# Side-chain swaps in a minibinder against a putative 8-oxo-dGTP diphosphatase

The target was a putative bacterial 8-oxo-dGTP diphosphatase. Its binding site combined a leucine-rich helix near the C-terminus with loops bearing proline, aromatic and charged residues.

Target sequence: MYTQGAFVIVLNESQQILLVKRKDVPLWDLPGGRVDPGESAEEAAVREILEETGYNAALSAKIGVYQRPKFQDEQHLFFGSITGGQAMADGTETAGLKWVSPGRLPLFMVPNRKRQINDFKNGAQDVNVTVKDSGLLAAIDLLKRRLGK

Starting minibinder, 89 residues: MDEEKFKKMLDDFKEKLRDVVKTLSKEDIKEIIDLAEEHEDEGKEKLLMPLIAKEFLKEGVDPDKITKEELEYMKKEFFKELLKILKSN

Co-folded model of the target and the binder:
């Protein structure tokens, strides 16, 4: 059964993108997370932004869907803006927030997020893509479970 | 970056890797070696970068203060040790 994730590119007036820093593996990521049962991807995206950042957001477009068959999931990518709220100094799931230029992304980002942000930068719409993986990710998953503890 | 901290992180990675390798079959090890050698850039980006970030957390190193050159050096060294330990089993 496929699980679903929902992530959002949020721009400010200076055309900077909001990133969140994950606590367990301290990589920069887009705001977002798992879509809960009975929840749309759009609802999850708005909920996750509020939980992770303290901001309320409105979605204005869906950029696309990125399917990862070897992880049995799909990731929905949206575009949106802040409508209210205020940044949290410290969240339970995030170690930090920052606004970055799309041309100056951090070196330490969650894999595949740079591709998604680049698709947005290039004006992509209605993306529906299967992320190609070698068998390396399946083999590496065994190592990650043991080294990541 | 502090050379002493880098050595400590690399040694910690090697220790954990040796423990993990003991739990793998020879067939699994061979497959990982073959895939890692064939897809080196994927391994560095998708396996080693998250592992290096976790070492930074453990050692109190701020990833945002690491230069691109330092990160490339670390990925290269971690990848070299990954293959060395896998091939010694």
């Amino acid at each position: 059964m496929y699980t679903q994730g929902a992530f959002v590119i949020v721009l400010n007036e200076s055309q900077q993108i909001l990133l969140v820093k994950r606590k367990d593996v301290p990589l920069w990521d887009l705001p977002g997370g798992r879509v809960d049962p009975g929840e749309s991807a759009e609802e999850a995206a708005v909920r996750e932004i509020l939980e992770e950042t303290g901001y309320n957001a409105a979605l204005s477009a869906k950029i696309g869907v990125y399917q990862r068959p070897k992880f049995q999931d799909e990731q929905h990518l949206f575009f949106g803006s802040i409508t209210g709220g205020q940044a949290m100094a410290d969240g339970t799931e995030t170690a930090g927030l920052k606004w970055v230029s799309p041309g100056r992304l951090p070196l330490f980002m969650v894999p595949n997020r740079k591709r998604q942000i680049n698709d947005f930068k290039n004006g992509a719409q209605d993306v529906n893509v299967t992320v190609k993986d070698s068998g390396l990710l399946a083999a590496i998953d065994l190592l990650k479970r043991r080294l990541g503890k | 970056m502090d050379e002493e901290k880098f050595k400590k992180m690399l040694d910690d990675f090697k220790e954990k890797l040796r423990d993990v390798v003991k739990t793998l079959s020879k067939e699994d090890i061979k497959e990982i070696i073959d895939l890692a050698e064939e897809h080196e850039d994927e391994g560095k980006e998708k396996l080693l970068m998250p592992l290096i970030a976790k070492e930074f957390l453990k050692e109190g190193v701020d990833p945002d203060k690491i230069t691109k050159e330092e990160l490339e050096y670390m990925k290269k060294e971690f990848f070299k040790e990954l293959l060395k330990i896998l091939k010694s089993n």

Binder helix 3 ran across the site, meeting the target helix around L136, I140 and L147 and the target loops around P26 and F108. Every structure and binding effect described here was predicted by computation, not measured. Each variant was made from the current lead, the best design up to that point, and compared with it. Swaps always refer to binder residues.

Variant 1. L47→V/L51→Y improved predicted binding and became the current lead. In helix 3, L47 had rested against target I140 and K144, and L51 against target L147. The smaller V47 kept only I140, while Y51 had no consistent partner. Elsewhere, binder M49 gained target L27, but binder I52 and D64 lost target F108 and K98, respectively. These contacts did not readily explain the gain, and neither swap could be credited alone.

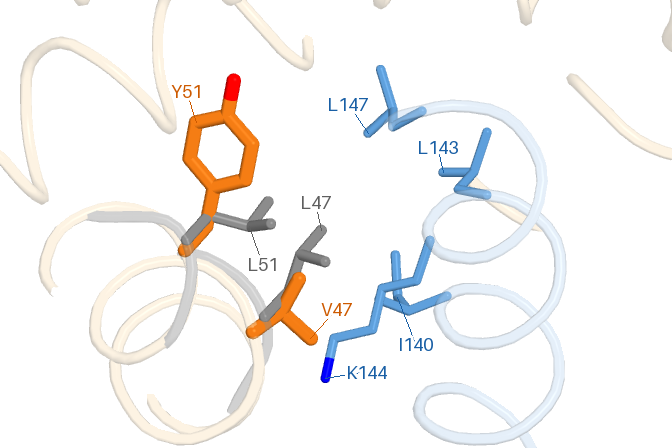
L47→V/L51→Y, with old side chains in gray, new ones in orange, and target I140, L143, K144 and L147 in blue. Here and below, any dashes link polar atoms that lie close in one sampled model; the text counts only contacts that most of the models share.

Variant 2. G43→F left predicted binding essentially unchanged, and the swap was not kept. The glycine in helix 3 had only grazed target L136, whereas phenylalanine reached target L143. Binder F13, L24 and E45 picked up contacts, while binder V20 lost target L147 and binder H39 lost target S134. The gains and losses may have offset each other.

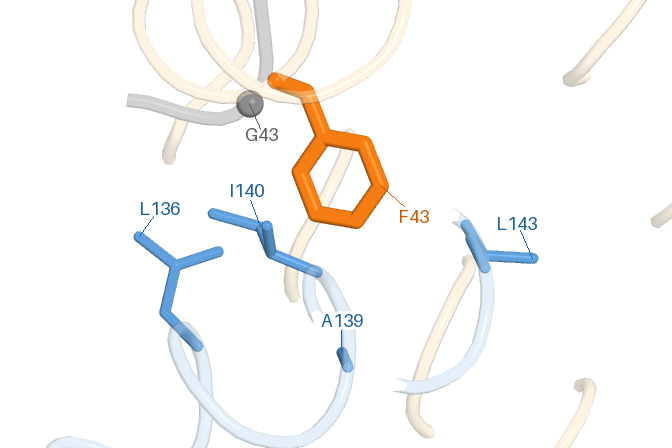
G43→F beside target L136, A139, I140 and L143.

Variant 3. E42→N/P50→Q scored far below the current lead. In helix 3, E42 had lightly touched target S134, L136 and L137, and P50 had sat against target L27. The variant could not be placed reliably on the target, so its contacts were unknown. Trading proline's compact ring for a polar amide may have spoiled a hydrophobic fit, although the loss of the glutamate could also have mattered.

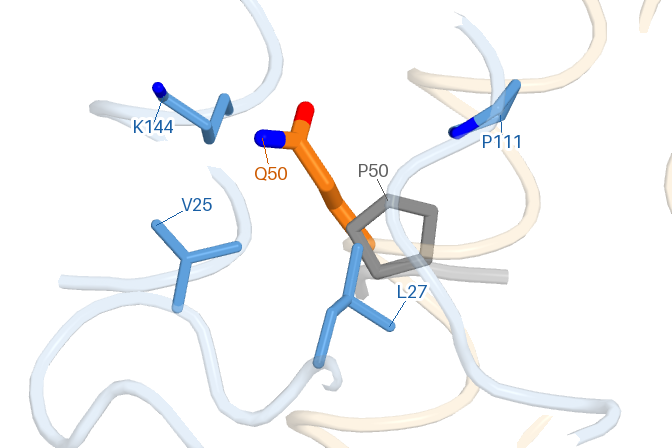
P50→Q with target V25, L27, P111 and K144.

Variant 4. K46→I was predicted to be harmful. Both side chains lay against target P111 and L137 from helix 3, and the only contact lost was a distant one, between binder V20 and target L147. The local contacts therefore offered no explanation. One possibility is that isoleucine, which branches close to the backbone, suited this helical position less well than flexible lysine.

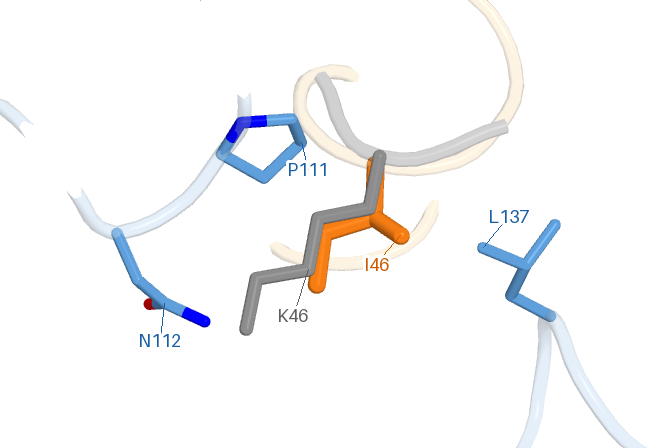
K46→I near target P111, N112 and L137.

Variant 5. H39→N/K46→Y was predicted to be harmless but no better, so the current lead stayed. Loop residue H39 had leaned on target S134, whereas asparagine only brushed target S134 and L136. Y46 preserved the lysine's contacts with target P111 and L137. Position 46 thus appeared not to require a positive charge, at least alongside N39.

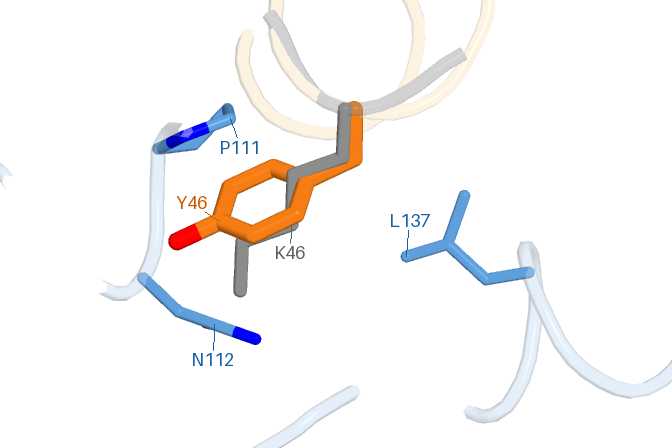
K46→Y near target P111, N112 and L137.

Variant 6. L57→F reduced predicted binding. The leucine, in helix 3, had contacted target P26, and no dependable model of the complex emerged with phenylalanine. Aromatic rings often stack well on proline, but here the broader, more rigid side chain may have fitted the target loop poorly.

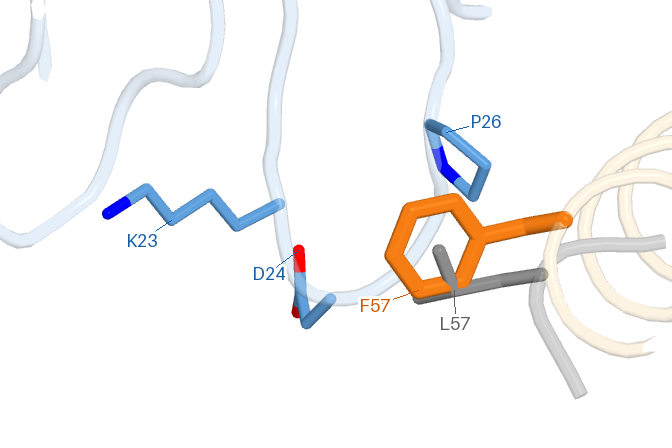
L57→F alongside target K23, D24 and P26.

Variant 7. With L17→H, predicted binding was sharply reduced. L17, in helix 1, had made no persistent contact with the target, yet the variant's placement became uncertain. The effect may have been indirect: leucine could help hold the binder's helices together, a role that polar histidine would fill poorly.

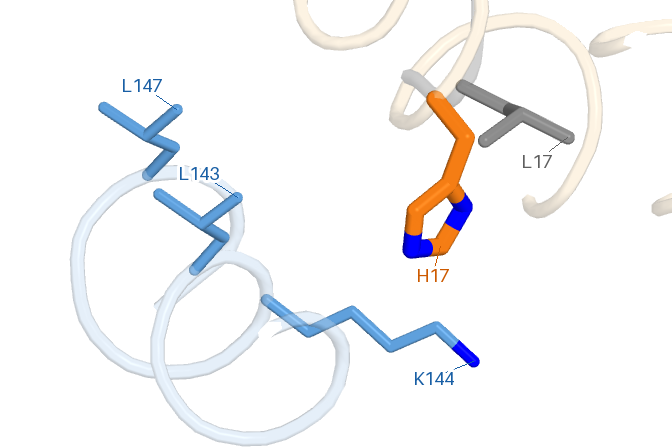
L17→H shown with target L143, K144 and L147.

Variant 8. K54→N scored far below the current lead. From helix 3, K54 had made only glancing contact with target D24, V25 and P26, and the variant had no well-defined binding position. A long, positive side chain plausibly suited the nearby acidic D24. Asparagine offers neither that reach nor that charge, and is also less favorable in helices.

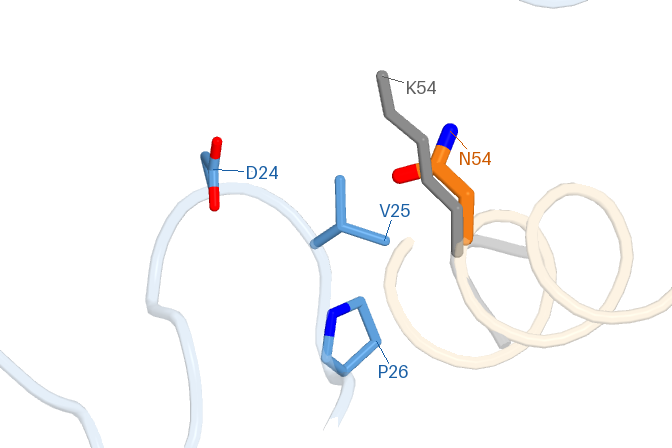
K54→N beside target D24, V25 and P26.

Variant 9. E45→M/A53→W was predicted to be very harmful. Within helix 3, E45 had skimmed target P111, while A53 had nestled against target P26 and F108. No trustworthy arrangement was obtained for the variant. Tryptophan was probably too large for a space occupied by a methyl group, though its effect was not separated from that of M45.

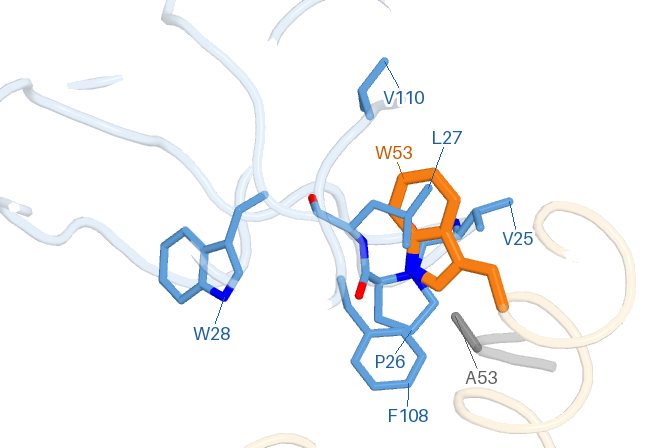
A53→W, with the variant overlaid on the earlier design's pose, among target P26, L27, W28 and F108.

Variant 10. A36→G/D62→M greatly reduced predicted binding. A36 in helix 2 had been in marginal contact with target L136, as had loop residue D62 with target K21. The new complex was too uncertain to interpret. Glycine may have loosened the helix, and methionine may have removed a useful attraction to the target lysine.

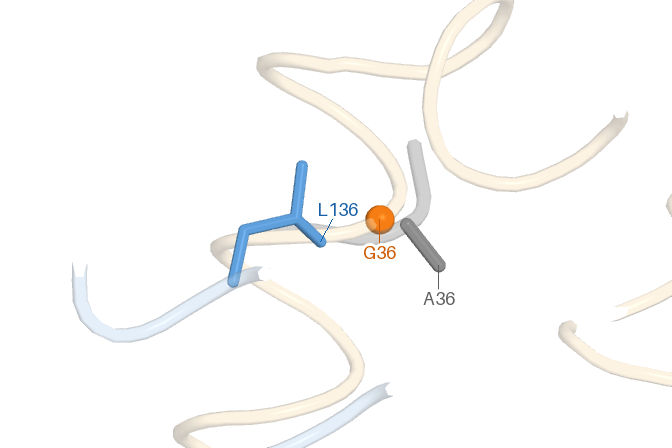
A36→G next to target L136.

Variant 11. F56→L scored far above the current lead and replaced it, joining V47 and Y51. Both the old and new side chains in helix 3 lay against target F108, and no contacts changed elsewhere, leaving the large gain unexplained. The smaller leucine may have fitted more comfortably against the target ring while keeping the patch hydrophobic.

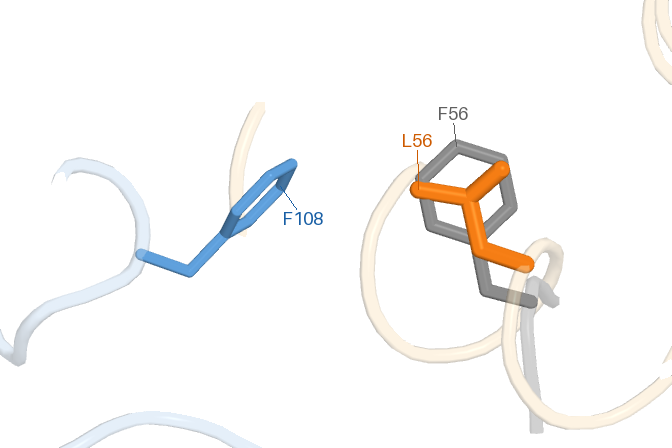
F56→L next to target F108.

Variant 12. E42→S/D64→F was predicted to be strongly harmful. E42 had hydrogen-bonded to target S134 and contacted target L136, despite lying near the like charge of target D133. Loop residue D64 had formed a salt bridge with target K21 and both hydrogen-bonded to and rested on target W28. The variant could not be positioned with confidence. Phenylalanine cannot reproduce the aspartate's polar bonds, a likely cost, but shortening residue 42 may have contributed.

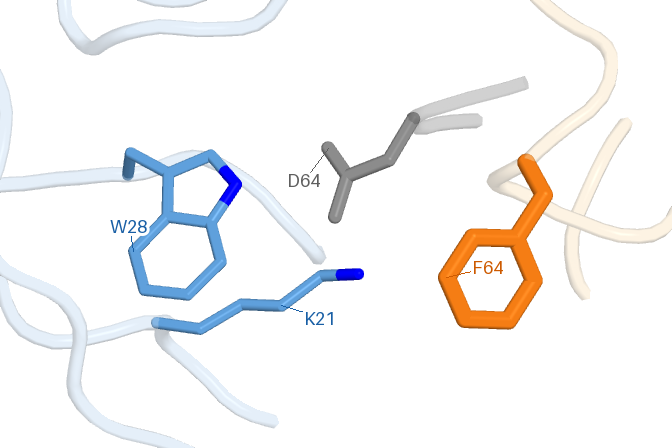
D64→F, with the variant superimposed on the earlier design's pose, beside target K21 and W28.

Variant 13. After E42→I/A53→Y, predicted binding was again greatly reduced. Isoleucine removed the group that had hydrogen-bonded to target S134, and tyrosine put a large ring where alanine had met target P26 and F108. No reliable new contacts could be assigned. Crowding at position 53 would agree with variant 9, although both variants carried a second swap.

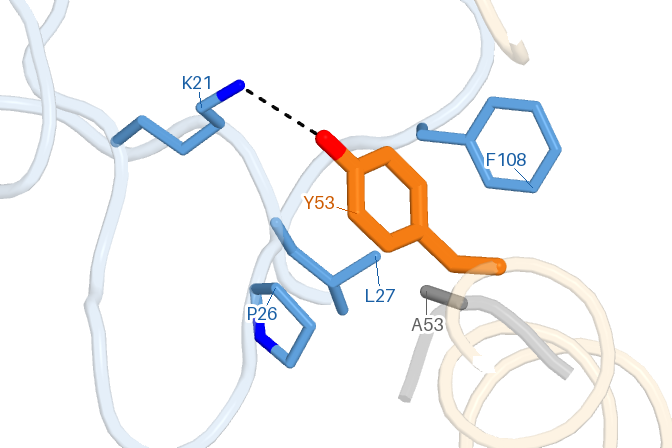
A53→Y among target K21, P26, L27 and F108.

Variant 14. D28→E/L71→W scored below the current lead. In helix 2, D28 had lacked a regular target partner, and glutamate just reached target L142. In helix 4, tryptophan contacted target F108 as leucine had. Binder V20 lost target L143, however, and binder E45 lost a salt bridge to target K114. The larger ring may have shifted the binder, but neither swap was tested alone.

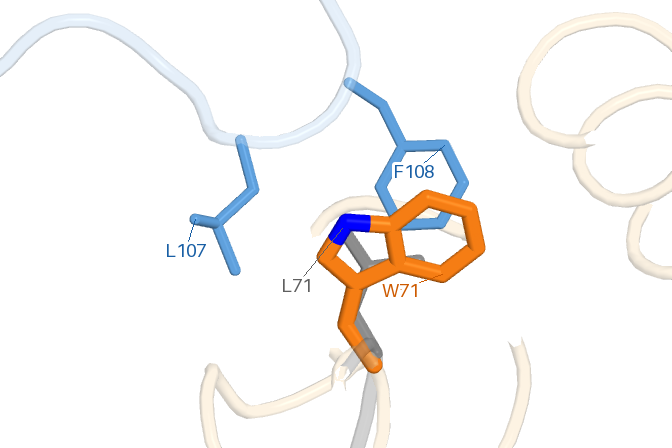
L71→W with target L107 and F108.

Variant 15. G43→F, now made with L56 present, was predicted to be helpful and entered the current lead. Where glycine had scarcely met target L136, phenylalanine spanned target L136, I140 and L143, apparently filling a hydrophobic gap. Binder T23 gained a hydrogen bond to target R146, binder L35 reached target G135, and binder H39 moved from target S134 to L136. Binder E42 no longer sat close to the like-charged target D133, although binder V20 lost target L143. The contrast with variant 2 suggested that the benefit depended on the rest of the binder.

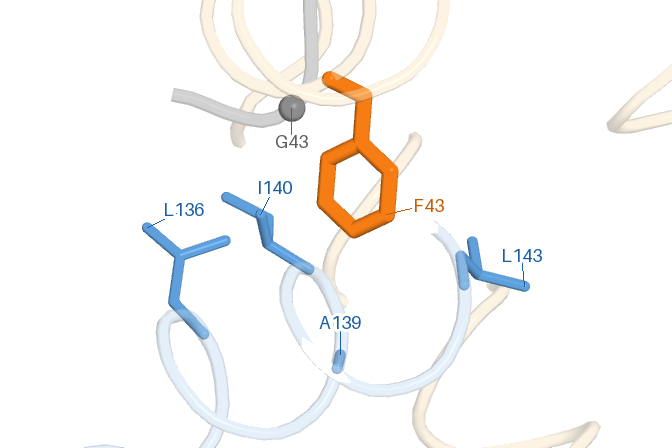
G43→F beside target L136, A139, I140 and L143.

Variant 16. L57→Y reduced predicted binding. Tyrosine retained the leucine's contact with target P26, but binder A53, one helical turn away, lost its own contact with that proline. Together with variant 6, this suggested that an aromatic ring at position 57 disturbed the close fit of helix 3 against the target loop.

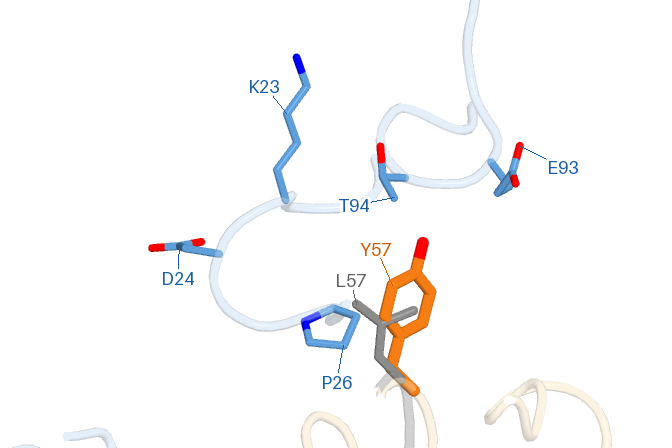
L57→Y with target K23, D24, P26, E93 and T94.

Variant 17. T23→Y/A53→V scored far below the current lead. T23 in helix 1 had hydrogen-bonded to target R146, and A53 had fitted against target P26 and F108. How the variant would sit on the target was unresolved. Even valine may have been too bulky at position 53, though replacing the threonine could also explain the result.

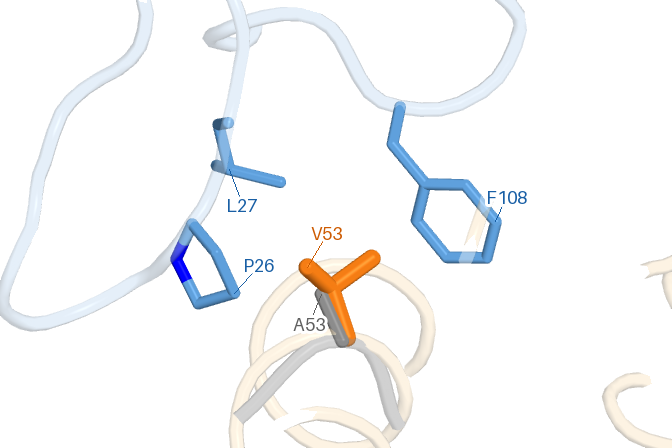
A53→V, with the variant overlaid on the earlier design's pose, near target P26, L27 and F108.

Variant 18. K54→M was predicted to be harmful. In the current lead, K54 formed a salt bridge with target D24; methionine instead lay against target V25 and P26. Binder K16 also lost its hydrogen bond to the backbone of target L147, and binder F43 lost target L136 and I140. Both replacements tried at position 54 removed the charge, suggesting that it mattered, and methionine's length may explain why it cost less than asparagine.

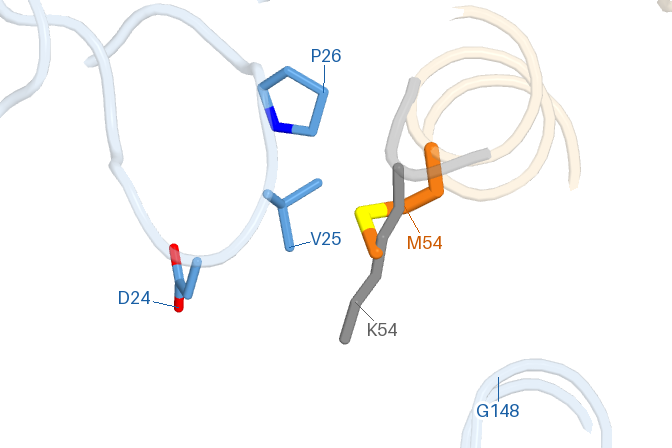
K54→M alongside target D24, V25, P26 and G148.

The best design overall was variant 15, which carried G43→F/L47→V/L51→Y/F56→L. It scored far above the starting design, and its interface was predicted with confidence.

Final sequence: MDEEKFKKMLDDFKEKLRDVVKTLSKEDIKEIIDLAEEHEDEFKEKVLMPYIAKELLKEGVDPDKITKEELEYMKKEFFKELLKILKSN

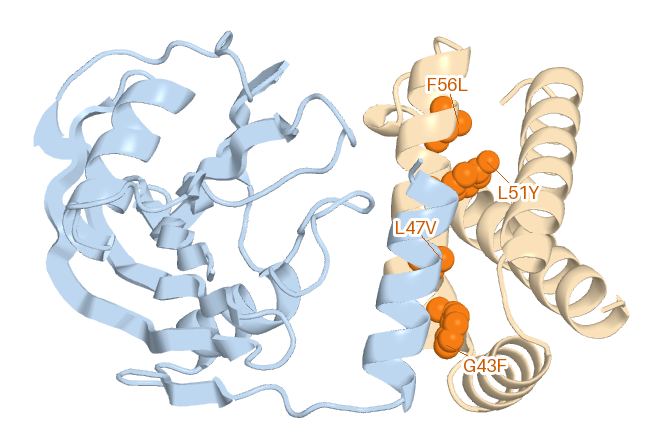
The whole final complex, with the target in pale blue, the binder in pale orange and side chains that differ from the start as orange spheres.

Along the target helix, the predictions favored hydrophobic coverage. Binder F43 covered target L136, I140 and L143, with binder V47 beside it, and in the final model binder Y51 joined F13 on target L147. At the target loops they favored small or medium nonpolar side chains: binder L56 on target F108, binder L57 on target P26, and binder A53 touching both. Binder M49, P50 and L71 extended this patch.

Around these surfaces, the predictions favored complementary charges, most clearly binder K54 opposite target D24. Binder D62 and D64 paired with target K21, and binder E45 with target K114, though these acids were changed only in double swaps. The single swaps to avoid were aromatic rings at binder position 57, neutral replacements at 54, isoleucine at 46 and histidine at 17. Paired swaps also argued, less directly, against enlarging binder A53 or replacing binder E42 or D64. In the models, this target accepted a large ring against its helix where the binder had only glycine, and preferred compact side chains with matched charges at the loops around its P26 and F108.